Side-chain changes in a minibinder against a fungal acetyltransferase-domain protein

The starting design is a 71-residue helical minibinder modelled against a maltose/galactoside acetyltransferase domain-containing protein from leotiomyceta, possibly a single domain of it. Every structure and binding outcome described here is computed rather than measured.

Target sequence: MALSENKQRMLRGELYHAFTPELIAERDRCAQALKRYNSASAGEVSRRRQVELWRDVLGDKTPLPPQKDTQEEDDRLFASEPIILTPIVIDYGTNVRVASGAFINFNCTILDTCLVTIGARTLIGPNVSLYSGTHPLDPELRNGTQGPEMGKEIHVGEDCWIGGNVVVLPGVRLGRGCVVGAGSVVTKDVPDFHVAAGNPARVIRRIETRMDPEQSRTSEEAQKEGAEKAMGEMKEAN

Starting binder sequence: MTREEAEEFLEFLQERFGILFSPRTFDEAADILADPEEMEEKLERGDFFGFTRQQVLVNLAEFLEEKAEEE

Here is the predicted structure of the unmutated complex.
Amino acid sequence: MALSENKQRMLRGELYHAFTPELIAERDRCAQALKRYNSASAGEVSRRRQVELWRDVLGDKTPLPPQKDTQEEDDRLFASEPIILTPIVIDYGTNVRVASGAFINFNCTILDTCLVTIGARTLIGPNVSLYSGTHPLDPELRNGTQGPEMGKEIHVGEDCWIGGNVVVLPGVRLGRGCVVGAGSVVTKDVPDFHVAAGNPARVIRRIETRMDPEQSRTSEEAQKEGAEKAMGEMKEAN
Amino acid sequence: MTREEAEEFLEFLQERFGILFSPRTFDEAADILADPEEMEEKLERGDFFGFTRQQVLVNLAEFLEEKAEEE
Repeated sequence: MALSENKQRMLRGELYHAFTPELIAERDRCAQALKRYNSASAGEVSRRRQVELWRDVLGDKTPLPPQKDTQEEDDRLFASEPIILTPIVIDYGTNVRVASGAFINFNCTILDTCLVTIGARTLIGPNVSLYSGTHPLDPELRNGTQGPEMGKEIHVGEDCWIGGNVVVLPGVRLGRGCVVGAGSVVTKDVPDFHVAAGNPARVIRRIETRMDPEQSRTSEEAQKEGAEKAMGEMKEAN
Repeated sequence: MTREEAEEFLEFLQERFGILFSPRTFDEAADILADPEEMEEKLERGDFFGFTRQQVLVNLAEFLEEKAEEE
């Protein structure tokens, strides 16, 4: 697939123009796919059909596995597919990746100007907004719909818990196993296995877990490193 | 795989799925792919920038097959 120069700039996070016929058509495709996906969850549909419609939103043409004889057996084919509750609103669809076992609650908004990824088994609360797209601060350059726009990638790690009504700004990386408190506005990265909350969100504390390799080391190594991190967190929190 | 092969595979993925990784993400992904232990760990956890283990392995097999035919 050959990408236009304007679309390449968009995906790289450079200044680009959003109201070209090409990009309008791509957003229209996603809007139509979303209409089908969101309408299906209002009625009763099979798990296979939900996955099919979701992959249409993403523009993912990977064939689904052959249908099984019973609905129970067929549903098991999709046990690892993410569960995404409706409605969901996505700008392009093609720049979203959601990994195995993730769960996205109602009313998620994803502006996927640049790549937005959601890691395995991550739980996303309702009304979460992931904004990879943005506009120039200079109003002369911004110039309404006639000016250029840009974006930065968003990466949500695996095993995260993102509370309801969280807003994630362009360029943010949420580390493995992190927790973001409901109602937060995340303007900066959150490190692995930490809790962040607030507007703007601040790192509050480390999460104790055996999943964290640093906490699985020998007792002396873990104690020393934990003490050093706690000192750093206390200084930042003040 | 070598770091160069990892970068070529990432370019293959970008074309296949119509995406572009930022330079930082591309670099991180390439480092993961070039380290067999880290690659195995990340794929086992299902933690490779939103790709499933199956997506990565199927596309890697296709990429390697295409590369062998070119050489």

The binder lies across loops and strands of the target. Its Leu20 rests against target Gln8 and Leu11, and its Phe21 against target Leu115. Binder Ser22 hydrogen-bonds to target Glu153, and Thr25 to Glu153, His155 and Arg173, while binder Arg24 packs against that arginine and Glu28 forms a salt bridge with it. Binder Arg45 and Asp47 flank target Glu158, and binder Phe51 and Gln55 meet target Arg97.

1. The Arg24Tyr and Asp47Lys variant, modelled with the target, appears to be a much weaker binder than the starting design. Both original residues sit beside like charges, Arg24 near target Arg173 and Asp47 near target Glu158, so replacing them might seem to relieve repulsion. Both also pack against those neighbours, however, and the variant finds no reliable pose to show which loss matters.

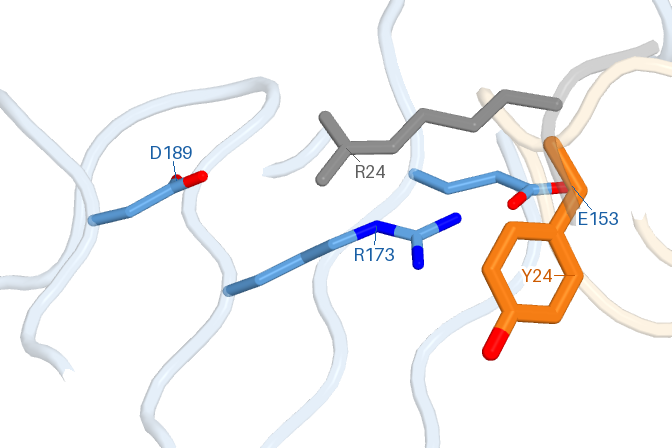
Arg24Tyr, laid onto the earlier pose near target Glu153, Arg173 and Asp189, with the old side chain gray, the new one orange and target residues blue. These views use one predicted model apiece and draw its polar contacts as dashes; only those that persist from model to model count as bonds in the text.

2. With Arg24Gln and Gly50Gln installed, the binder is predicted to be far inferior to the starting design. Its placement is uncertain. Gly50, in a loop, lies lightly against target Arg97, Val98, Ala99, Thr117 and Ile118, where a glutamine may not fit, although the loss of Arg24 could equally be responsible.

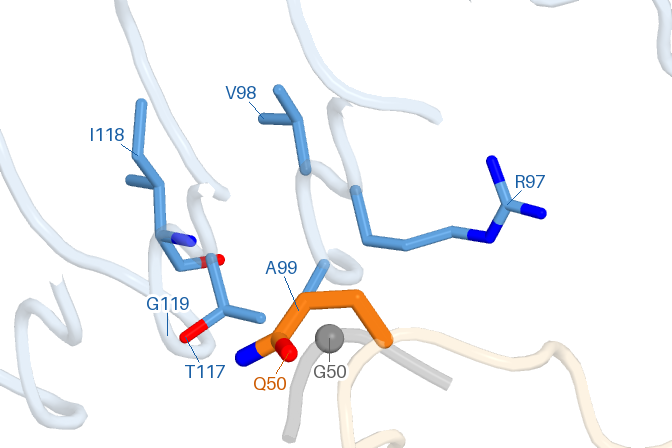
Gly50Gln beside target Arg97, Val98, Ala99, Thr117, Ile118 and Gly119.

3. For Phe21Trp with Phe51Val, the computed verdict is detrimental. The new residues keep their respective target partners, Leu115 and Arg97, and contacts appear around target Asp60 and Thr62. However, binder Thr25 loses its hydrogen bonds to His155 and Arg173, and Arg24 no longer packs on Arg173. A larger ring at 21 or a smaller side chain at 51 may shift the binder off this polar patch.

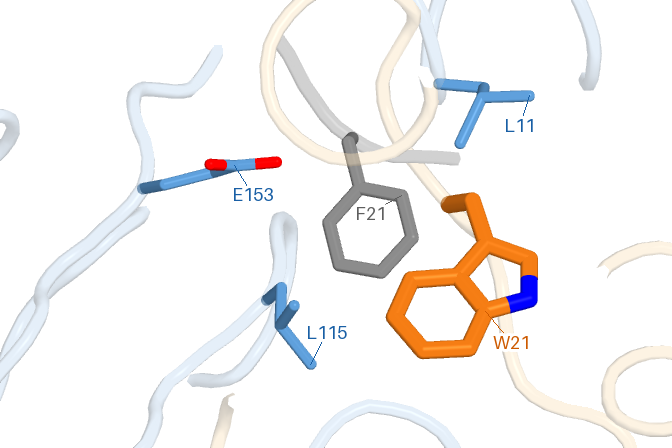
Phe21Trp beside target Leu11, Leu115 and Glu153.

4. Under Arg45Asn and Asp47Arg, the interface is expected to weaken. Asn45, in the third helix, keeps a backbone hydrogen bond to target Arg121 but gives up the salt bridge to Glu158 and the packing on Glu158 and Arg176. Arg47 takes over the bridge while itself approaching target Arg176. Supplying the positive charge from the loop therefore seems a poor substitute.

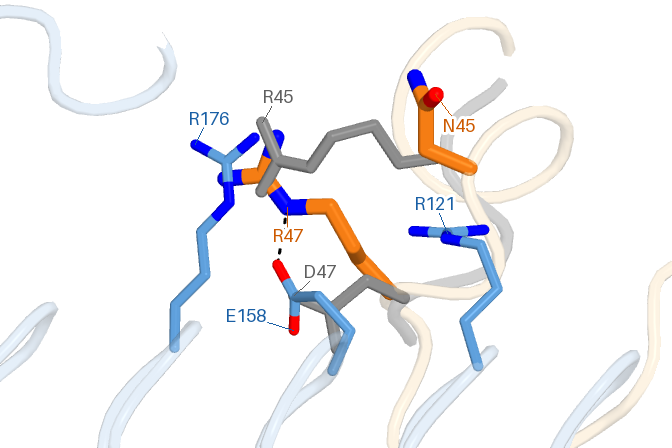
Arg45Asn and Asp47Arg near target Arg121, Glu158 and Arg176.

5. Introducing Ile19Tyr and Arg45His sharply lowers the predicted affinity. No dependable pose emerges. Histidine is shorter than arginine and mostly neutral, so it probably cannot sustain the bridge to target Glu158. Tyrosine also adds bulk where Ile19 only brushes target Leu11, Thr94 and Asn95.

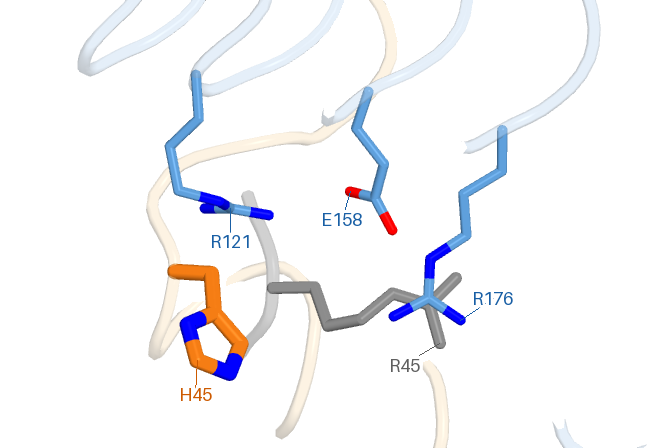
Arg45His near target Arg121, Glu158 and Arg176.

6. Asp47Arg with Phe49Ser brings modelled binding below that of the starting design. Phe49 lightly contacts target Arg97, Thr117 and His155, and serine removes its hydrophobic bulk. An opposite charge for target Glu158 again brings no net gain, but the uncertain pose leaves the cause open.

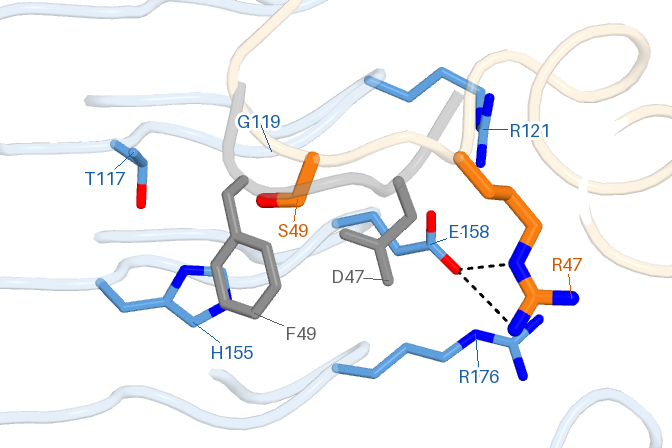
Asp47Arg and Phe49Ser near target Thr117, Gly119, Arg121, His155, Glu158 and Arg176.

7. The variant carrying Phe17Tyr, Arg45Glu and Thr52Val is, in the model, a much weaker binder. It cannot be placed with confidence. Phe17 and Thr52 make only glancing contacts, the former with target Thr94 and Arg97 and the latter with Ser100. The likeliest cause is thus the charge reversal at 45, which sets one carboxylate against another at target Glu158.

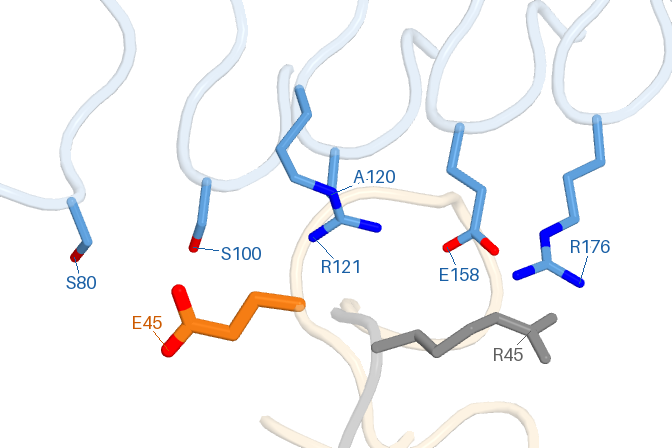
Arg45Glu, laid onto the earlier pose, with target Arg121, Glu158 and Arg176 among the residues drawn.

8. With Phe49Tyr and Phe51Val in place, the binder is predicted to be inferior to the starting design. Tyr49 makes the same light contacts as phenylalanine, and Val51 still meets target Arg97. Elsewhere, binder Thr25 loses its bond to His155 and Ser22 its packing on Glu153. Both Val51 variants fall short, suggesting that an aromatic face suits the flat guanidinium group of Arg97 better.

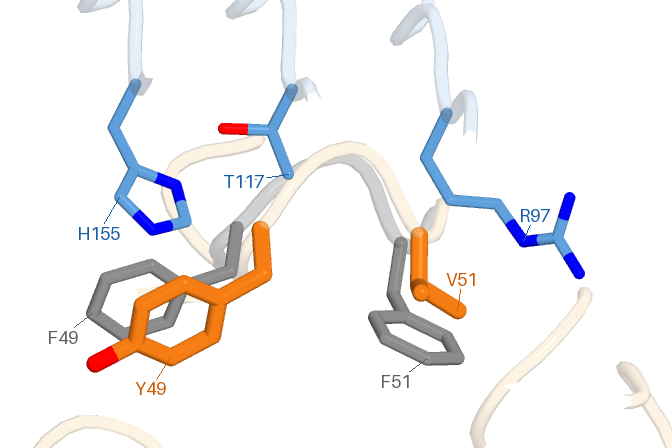
Phe49Tyr and Phe51Val near target Arg97, Thr117 and His155.

9. The computed effect of Ile19Lys with Arg24Asn is unfavorable. Lys19 gains a hydrogen bond to the backbone of target Thr94 and packs on Thr94 and Arg97, but Asn24 has no stable contact, and the bond from binder Thr25 to target His155 disappears. Arginines can stack despite their shared charge, which may explain why each replacement of Arg24 accompanies a decline.

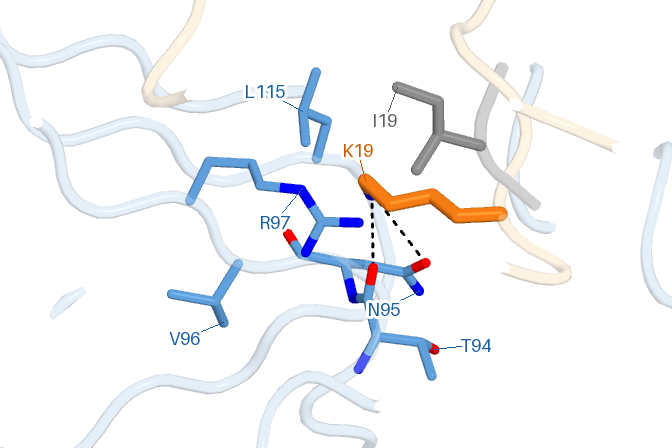
Ile19Lys beside target Thr94, Asn95, Val96, Arg97 and Leu115.

10. Under Thr25His, Phe49Asn and Gln55Glu, the predicted interface becomes far weaker. No pose is well supported. Histidine replaces the small hydroxyl-bearing residue that bonds to target Glu153, His155 and Arg173, a plausible source of disruption. Position 49 also turns polar, and any attraction between binder Glu55 and target Arg97 is evidently insufficient.

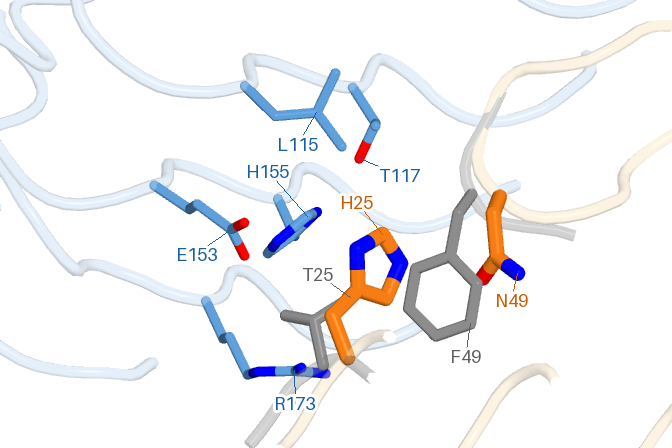
Thr25His and Phe49Asn near target Leu115, Thr117, Glu153, His155 and Arg173.

11. Introducing Arg45Lys and Phe49Leu raises the predicted affinity, and both are carried forward. Lys45 retains the salt bridge to target Glu158 and the backbone bond to Arg121, while Leu49 still grazes Arg97 and Thr117 but leaves His155. Binder Gly46 gains hydrogen bonds to target Ser100, Phe17 packs on Asp60, and Asp47 stops packing on Glu158. Slimmer side chains of similar character may let this loop settle closer, though neither mutation can be credited alone.

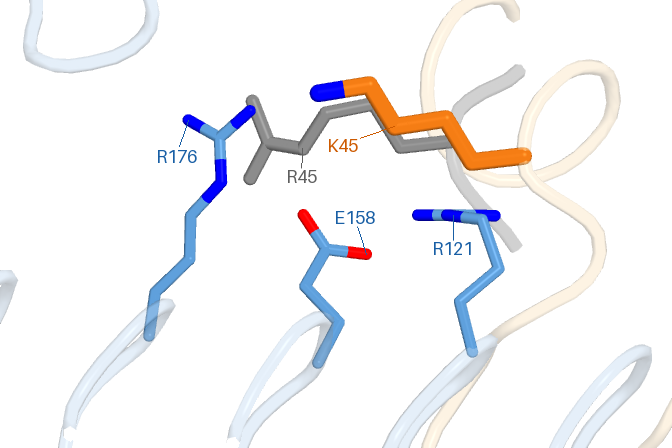
Arg45Lys near target Arg121, Glu158 and Arg176.

12. Lys45Val with Asp47Leu puts modelled binding far below that of the best design so far. The pose becomes indeterminate. Valine cannot form the bridge to target Glu158. In the parent design Asp47 nestles against target Ala99, Gly119 and Ala120 and hydrogen-bonds to the Ala120 backbone, a polar setting probably ill suited to leucine.

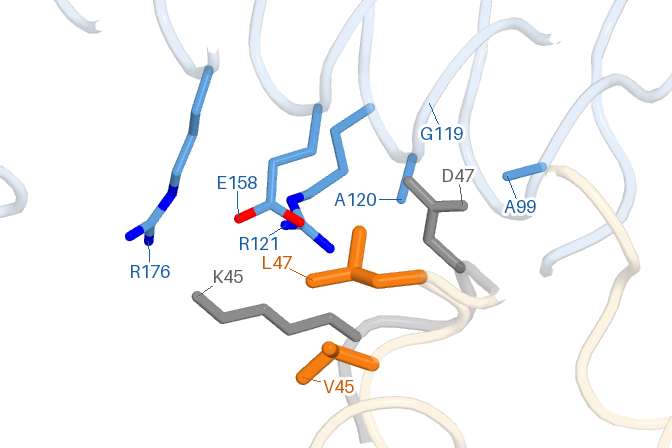
Asp47Leu and Lys45Val near target Ala99, Gly119, Ala120, Arg121, Glu158 and Arg176.

13. The Gln14Ala, Leu20Ala and Leu60Met variant is seemingly a stronger binder in the model, and becomes the best design so far. Binder positions 14 and 60 make no lasting target contact before or after. Ala20 keeps target Leu11 but releases Gln8, and neighbouring Ile19 now packs on target Asn95. A smaller residue may seat this loop better, although effects within the binder could also contribute.

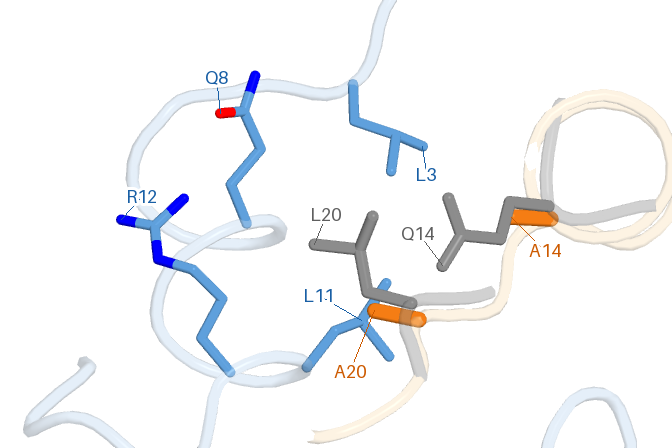
Leu20Ala and Gln14Ala, with target Leu3, Gln8, Leu11 and Arg12.

14. With Phe51Asp, Asn59Ser and Glu62Gln installed, the binder is predicted to be greatly inferior to the best design so far. Asp51 forms a salt bridge with target Arg97, but at the expense of aromatic packing. Ser59 loses the hydrogen bond that Asn59 makes to target Thr62, and Gln62 still only skims target Pro63. As with valine, removing the ring at 51 appears costly, even when charges are paired.

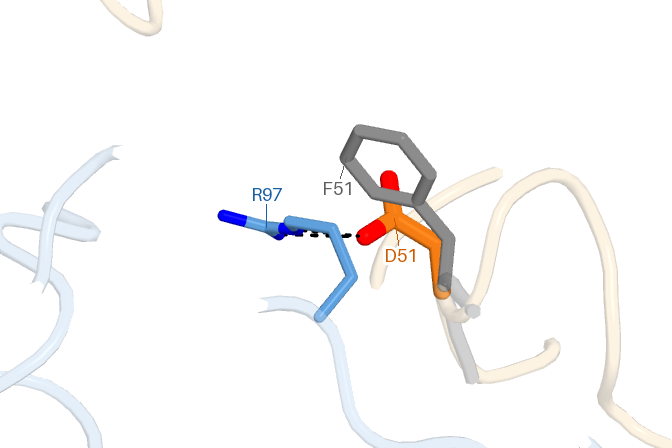
Phe51Asp beside target Arg97.

15. The computed verdict on Leu33Ala with Glu62His is beneficial, and both mutations are kept. Neither residue at 33 engages the target steadily, His62 merely brushes target Pro63 as glutamate does, and binder Lys45 loses its backbone bond to target Arg121. The contacts do not explain the gain.

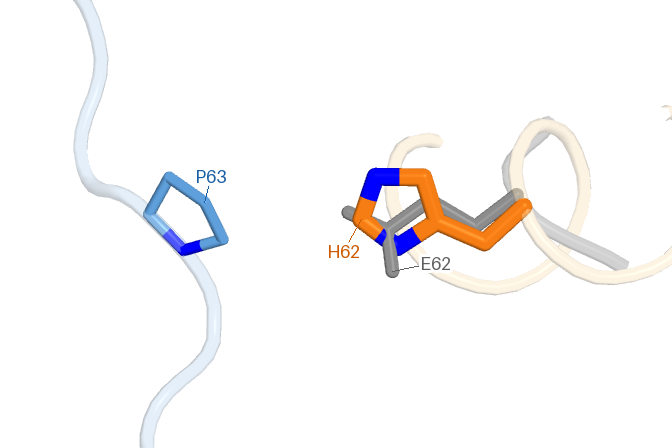
Glu62His beside target Pro63.

Variant 15 is the best design overall, combining Gln14Ala, Leu20Ala, Leu33Ala, Arg45Lys, Phe49Leu, Leu60Met and Glu62His. It is predicted to bind far better than the starting design, with a confidently modelled interface.

Final binder sequence: MTREEAEEFLEFLAERFGIAFSPRTFDEAADIAADPEEMEEKLEKGDFLGFTRQQVLVNMAHFLEEKAEEE

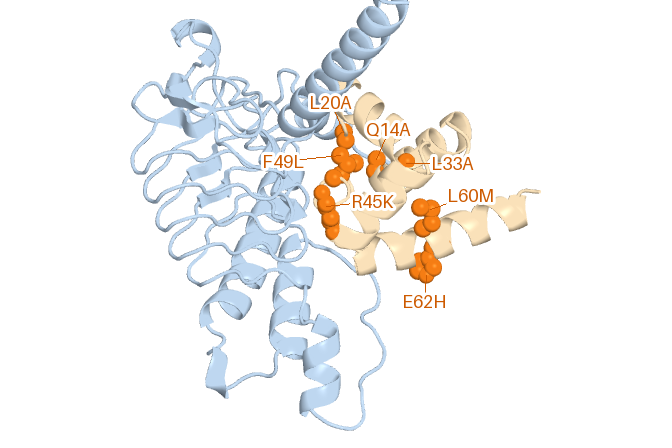
The final complex, with the target pale blue, the binder pale orange and side chains that differ from the start as orange spheres.

Because the mutations all come in combinations, preferences at single positions remain inferences. The predictions favor a long, positive side chain at binder position 45 to pair with target Glu158, and an aromatic ring at 51 against Arg97. Between them, they favor aspartate at 47, the hydrophobic leucine at 49, and glycines at 46 and 50, whose backbones bond to target Ser100 and Ala99. They also favor retaining Ser22, Arg24, Thr25 and Glu28 against the target patch of Glu153, His155 and Arg173. At the margins, a small residue at binder position 20 suffices for target Leu11, Phe21 covers Leu115, and Asn59 bonds to Thr62.

The models disfavor short or acidic residues at 45, polar ones at 49, added bulk at 25 or 50, and loss of the ring at 51. They also give no support to replacing Arg24 or Asp47 merely because a like charge lies nearby, since on this surface a new salt bridge does not appear to make up for lost fit.